Mutating a nanobody against an Rhs element Vgr protein

The target is an Rhs element Vgr protein from Cytophagales, possibly a single domain of it.

Target sequence: MEVGPGSTLILSEQAKKKPALYIGPGAQLVVKKGGTLELQPHTKVTIAGQLIVEEGAHFDRSPLAEVQQLGTDKLRAK

Starting nanobody, numbered consecutively rather than by an antibody scheme: QVQLVESGGGSVQAGGSLRLSCAASGSIYIIENMGWYRQAPGKQRELVAAIDSSLRTGYADFVKGRFTISRDNAKNTVYLQMNSLKPEDTAVYYCKAEEYPGRGVLRILSYWGQGTQVTVSS

Computed backbone of the complex, before any changes:
Amino acid sequence: MEVGPGSTLILSEQAKKKPALYIGPGAQLVVKKGGTLELQPHTKVTIAGQLIVEEGAHFDRSPLAEVQQLGTDKLRAK
Amino acid sequence: QVQLVESGGGSVQAGGSLRLSCAASGSIYIIENMGWYRQAPGKQRELVAAIDSSLRTGYADFVKGRFTISRDNAKNTVYLQMNSLKPEDTAVYYCKAEEYPGRGVLRILSYWGQGTQVTVSS
Repeated sequence: MEVGPGSTLILSEQAKKKPALYIGPGAQLVVKKGGTLELQPHTKVTIAGQLIVEEGAHFDRSPLAEVQQLGTDKLRAK
Repeated sequence: QVQLVESGGGSVQAGGSLRLSCAASGSIYIIENMGWYRQAPGKQRELVAAIDSSLRTGYADFVKGRFTISRDNAKNTVYLQMNSLKPEDTAVYYCKAEEYPGRGVLRILSYWGQGTQVTVSS
């Protein structure tokens, strides 16, 4: 799946805290040069595959958006 | 590795104020998003406020203008000014930071602080 030049994909909060986007294992979303992925407040995105943001592409994430990238969270030791 | 150290917690009377600080150290990439979460006994951890590297802010609905998040990018430090505190604000407050180490393939490394206790008495 790709977000091409001049295109904007806007994701927003879903009911019952469901992710607006799930990128499964082995799957990818590519935001190409000139494309934009926008996450509105309280948007949840879960990434088990890859999200690729090429040079010149835009990832515009609200500070209240939740991006869960499986395998990258680090829990606080004690 | 990024280390987060919270400070500024304590006990206050209802209607009082506290200012929390969280300093991040050991970062070698841009810390894109910083925020505060809280957890009261028997409850799930919940987002309170967040701020990005461009200083855009967001707040949970229950904040209702009582708290203000701010950030010093040069120090990688986030602050939470908490005014008009209520007993229901009693919780452990955790700092979270997200670091973007890669180009092309998005990788977000998340780090949590140890927590600082805030207690609000009626």

Every structure and every effect of a mutation described here is inferred from computer prediction, not measured.

Taking the starting nanobody as the baseline, what does G to T at position 58, in CDR2, do?

Result: The mutant is predicted to bind worse. Binder G58 only grazes target P63 and L64, and with threonine the complex cannot be placed reliably. A branched side chain may crowd a spot that glycine leaves open.

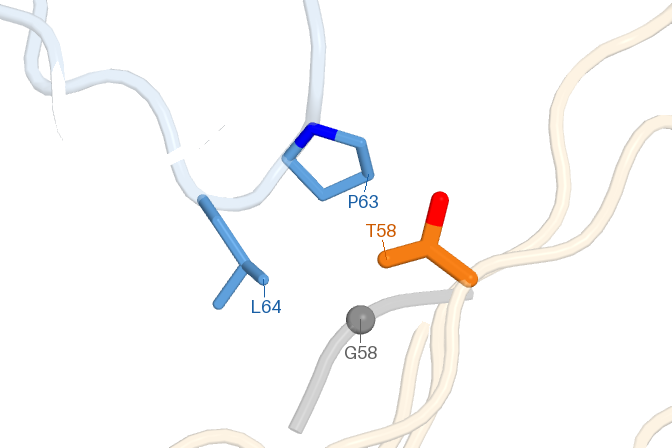
G to T at position 58 near target P63 and L64, with the old side chain gray, the new one orange and target residues blue. Only one of the repeated predictions is pictured each time, with dashes for its possible hydrogen bonds; the description keeps to bonds found in a majority of the models.

How does D to Y at position 52, also in CDR2, compare?

Result: Predicted binding is worse. Binder D52 rests against target P63, whereas the tyrosine mutant has no dependable binding pose. The aromatic ring may be too bulky here.

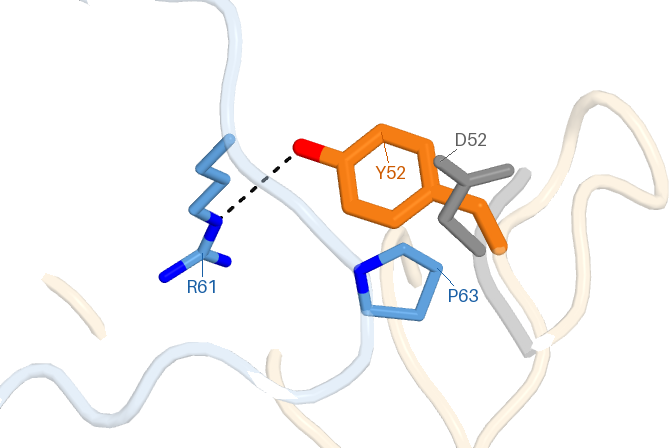
D to Y at position 52, with target R61 and P63.

What happens with Y to N at position 59, in CDR2, plus I to P at position 108, in CDR3?

Result: This pair is predicted to bind far worse, and its placement is uncertain. Binder Y59 merely brushes target L64, but binder I108 lies against target V67 and hydrogen-bonds through its backbone to Q69 and T72. Proline lacks a backbone NH and could disrupt that arrangement, though neither mutation is tested alone.

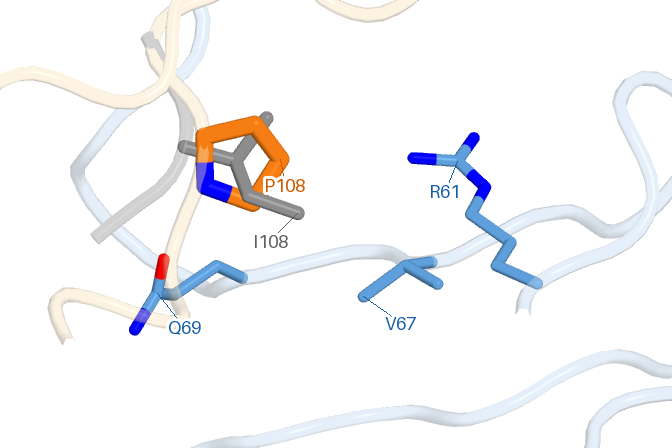
I to P at position 108, overlaid on the baseline pose, with target R61, V67 and Q69.

What is the effect of A to T at position 50, in CDR2?

Result: The prediction is for worse binding. The methyl group of binder A50 sits against target P63, and no clear pose emerges with threonine. There may be little room for a larger, more polar group.

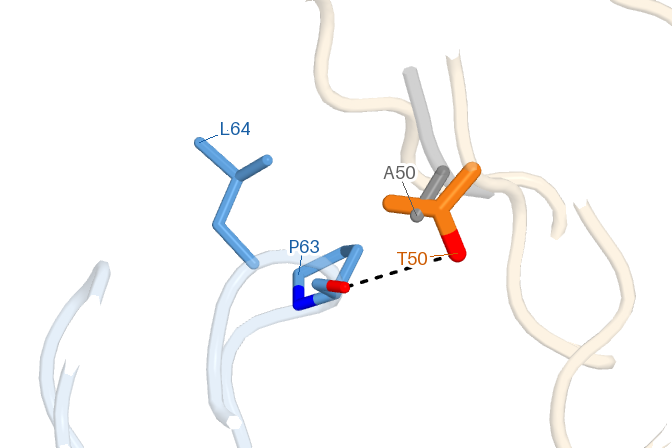
A to T at position 50, with target P63 and L64.

And A to R at position 50, together with S to Y at position 110, in CDR3?

Result: The mutant is expected to bind far worse, without a trustworthy pose. Arginine puts a long, charged chain where alanine meets target P63. Tyrosine adds bulk where binder S110 skims target T72, D73 and K74. Either could be responsible.

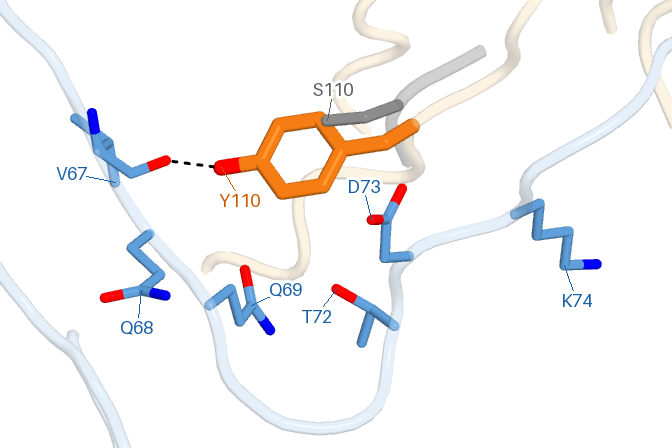
S to Y at position 110, with target V67, Q68, Q69, T72, D73 and K74.

How does R to Y at position 107, in CDR3, fare?

Result: Predicted binding is about the same, so the baseline stays. Both side chains make only glancing contact with target Q69, which suggests that the positive charge contributes little.

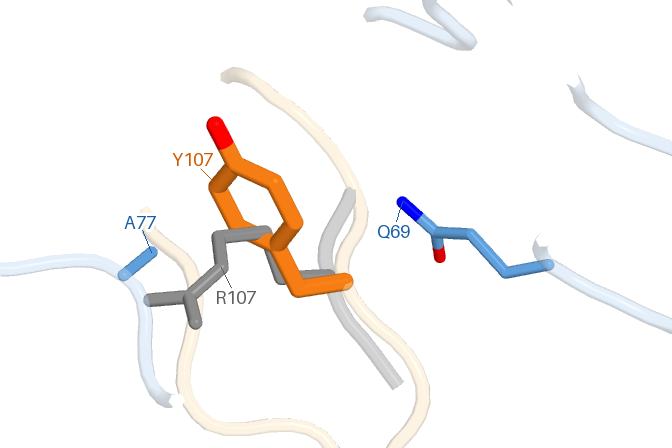
R to Y at position 107, with target Q69 and A77.

What about A to K at position 50?

Result: Far worse binding is predicted, and the model settles on no convincing complex. Threonine, arginine and lysine all appear in poorer mutants, so the contact with target P63 seems to suit a small, nonpolar side chain at this position.

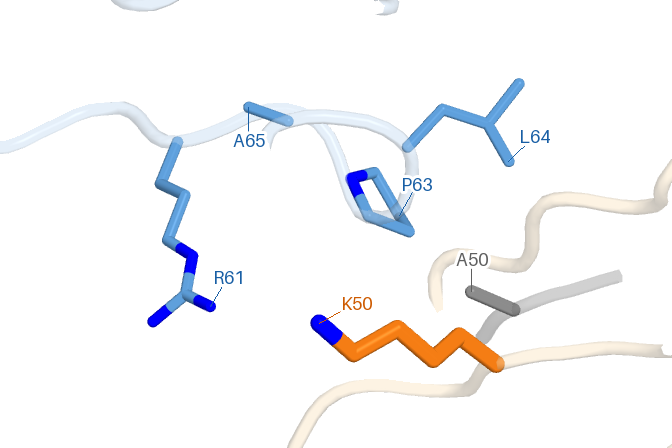
A to K at position 50, with target R61, P63, L64 and A65.

What follows from R to F at position 107 and Y to I at position 111, both in CDR3?

Result: Together they are predicted to bind worse, with an unreliable pose. Binder R107 hardly meets target Q69, and binder Y111 has no consistent target contact, so the contacts do not explain this. Since tyrosine is tolerated at 107, losing Y111 may unsettle the loop, but that remains a guess.

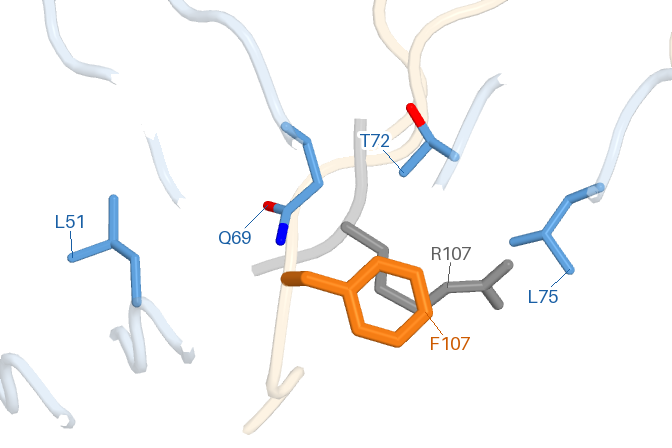
R to F at position 107, with target L51, Q69, T72 and L75.

What does N to E at position 33, in CDR1, do?

Result: The mutant is predicted to bind worse and cannot be positioned with confidence. Binder N33 hydrogen-bonds to the backbone of target P63. Glutamate is longer and negatively charged, probably a poor match for the proline's carbonyl oxygen and nonpolar ring.

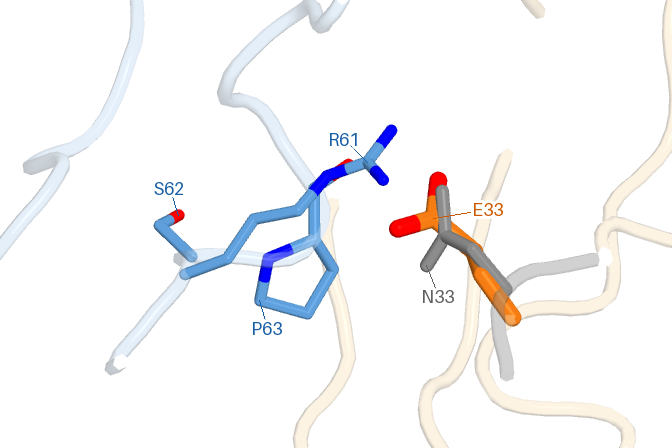
N to E at position 33, with target R61, S62 and P63.

How does I to E at position 108 compare?

Result: Computed binding is far worse, and no well-defined complex remains. Glutamate could in principle keep the backbone hydrogen bonds to target Q69 and T72. The likelier problem is a charge replacing the hydrophobic contact with target V67.

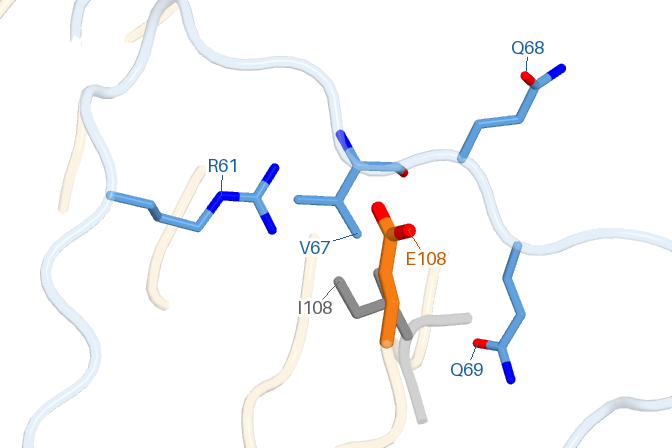
I to E at position 108, with target R61, V67, Q68 and Q69.

What happens with E to W at position 98 and V to Y at position 105, both in CDR3?

Result: The double mutant is predicted to bind far worse, its pose left in doubt. Tryptophan cannot make the salt bridge that binder E98 forms with target R61. Tyrosine may also crowd target Q50 and I52, where binder V105 fits. The two effects cannot be separated.

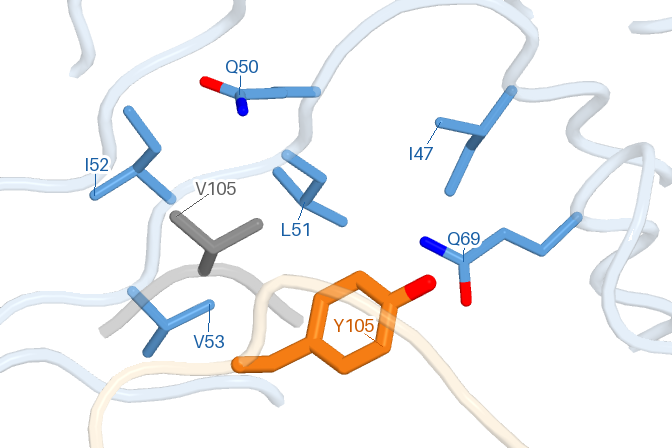
V to Y at position 105, overlaid on the baseline pose, with target I47, Q50, L51, I52, V53 and Q69.

What is the effect of T to V at position 57, in CDR2?

Result: Predicted binding is essentially unchanged, and the mutation is not kept. The two similarly shaped residues each touch target P63 only lightly, so the threonine hydroxyl appears dispensable.

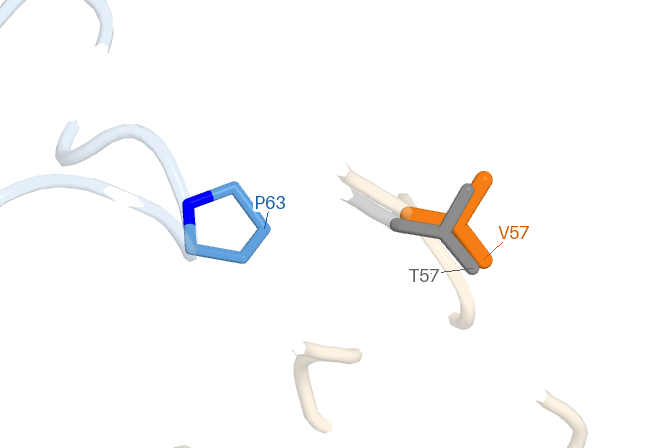
T to V at position 57, with target P63.

What about D to P at position 52 with R to Y at position 56, both in CDR2?

Result: Binding is predicted to be far worse, with no credible placement. Binder R56 forms a salt bridge with target D60 and a hydrogen bond to the backbone of target R61, and tyrosine removes the charge. Proline may also distort the loop where binder D52 meets target P63, so neither takes the blame alone.

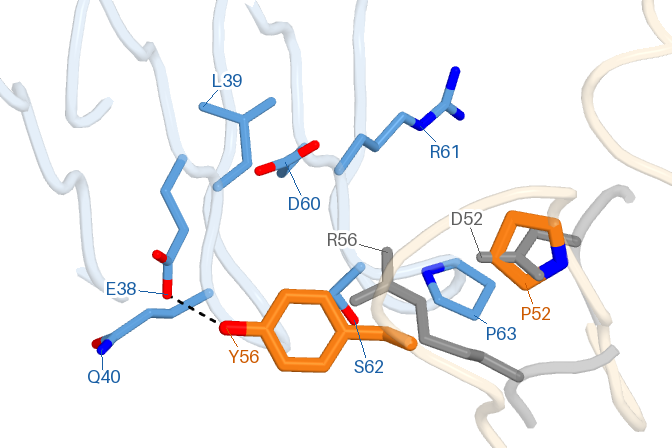
D to P at position 52 and R to Y at position 56, with target E38, L39, Q40, D60, R61, S62 and P63.

How does G to T at position 104, in CDR3, fare?

Result: This mutant is predicted to bind better and becomes the baseline. Threonine keeps glycine's main-chain hydrogen bond with the backbone of target V53, while binder V105 loses its contact with target I52. The contacts therefore do not explain the gain. Threonine favors an extended backbone and may steady the loop alongside the target strand.

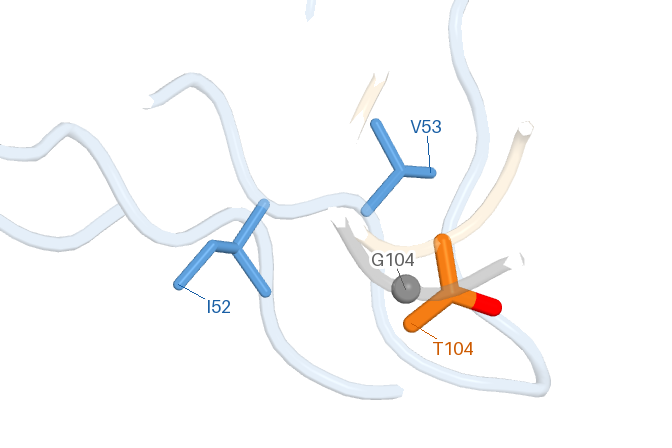
G to T at position 104, with target I52 and V53.

What follows from D to L at position 52 and I to L at position 108?

Result: The pair is predicted to bind about as well as the baseline and is not carried forward. Binder L52 still meets target P63, and binder L108 retains the contact with target V67 and the backbone bonds to Q69 and T72. Elsewhere, binder R56 gains contact with target P63, and binder L106 loses its backbone bond to target Q69. Leucine seems acceptable at both positions, although opposing effects could cancel.

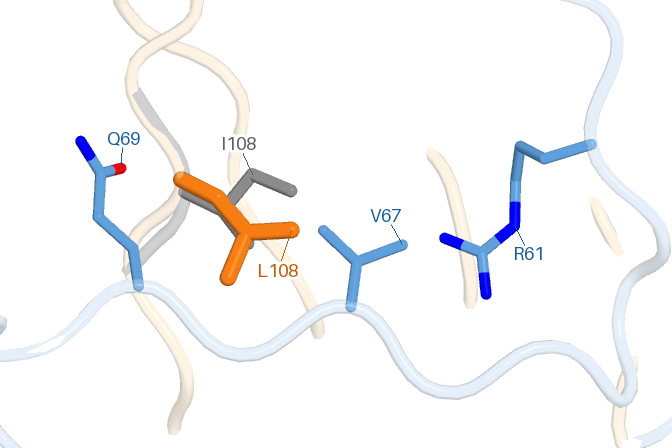
I to L at position 108, with target R61, V67 and Q69.

What do T to A at position 57 and V to P at position 105 do?

Result: Better binding is predicted, and both mutations join the baseline. Binder A57 still only skims target P63, and binder P105 lies against target Q50 as valine did. The backbone pairing with target V53 moves from binder T104 to R103, while binder N33 and R56 settle against target P63. Proline may hold CDR3 in a favorable shape, but its contribution is not isolated.

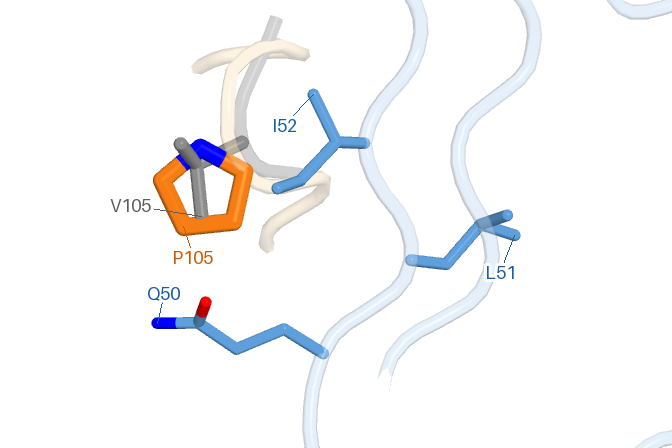
V to P at position 105, with target Q50, L51 and I52.

What happens with N to L at position 33 and R to W at position 103, in CDR3?

Result: The mutant is predicted to bind better, so it is the new baseline. Binder L33 gives up asparagine's hydrogen bond but stays against target P63. Binder W103 keeps the backbone pairing and side-chain contact with target V53, trading arginine's hydrogen bond to the backbone of target A57 for contact with target F59. Both changes bring hydrophobic groups to nonpolar surfaces, which may explain their joint benefit.

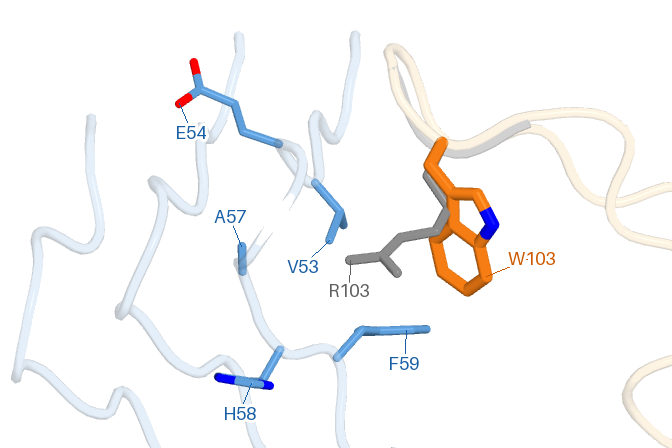
R to W at position 103, with target V53, E54, A57, H58 and F59.

How does L to A at position 33 with R to P at position 107 compare?

Result: Predicted binding is far worse, with no secure pose, and the baseline stands. Alanine offers less surface to target P63 than leucine does. Binder R107 has little contact with target Q69, but proline there could bend the backbone between binder L106 and I108, which both hold the target. Either change may matter.

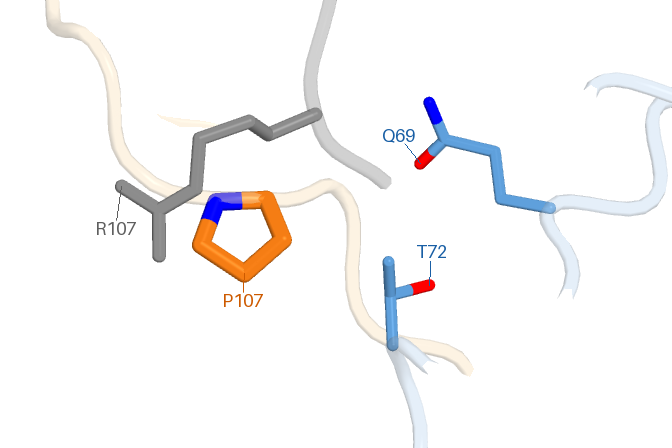
R to P at position 107, overlaid on the baseline pose, with target Q69 and T72.

The best design overall carries N to L at position 33, T to A at position 57, R to W at position 103, G to T at position 104 and V to P at position 105. It is predicted to bind far better than the starting nanobody, with a confidently modelled interface.

Final sequence: QVQLVESGGGSVQAGGSLRLSCAASGSIYIIELMGWYRQAPGKQRELVAAIDSSLRAGYADFVKGRFTISRDNAKNTVYLQMNSLKPEDTAVYYCKAEEYPGWTPLRILSYWGQGTQVTVSS

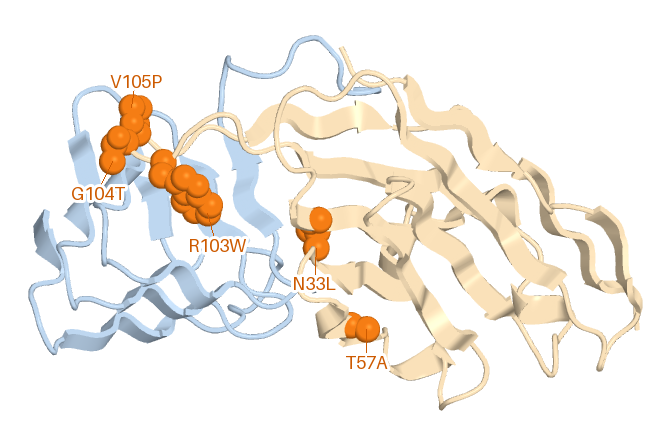
The whole final complex, with the target pale blue, the binder pale orange and the side chains that differ from the start as orange spheres.

For this target, the predictions favor a CDR3 that pairs its backbone with the target's and covers the neighboring hydrophobic surface. Binder W103 pairs with target V53 and binder L106 with target L51, and both side chains reach target F59. Between them, binder T104 meets target I52 and binder P105 meets target Q50. Position 108 suits isoleucine or leucine against target V67, with its backbone bonded to Q69.

Around target P63, the favored binder residues are leucine at 33 and a small alanine at 50, with framework L47 against target L64. The best design also keeps its charge partners, binder R56 with target D60 and binder E98 with target R61, and binder Y100 hydrogen-bonds to that same arginine. Binder positions 57 and 107 allow some variation.

The predictions argue against larger or charged residues at binder position 50, glutamate at 33 or 108, tyrosine at 52 and threonine at 58. On the weaker evidence of paired mutations, they also discourage breaking either salt bridge or placing proline at 52, 107 or 108.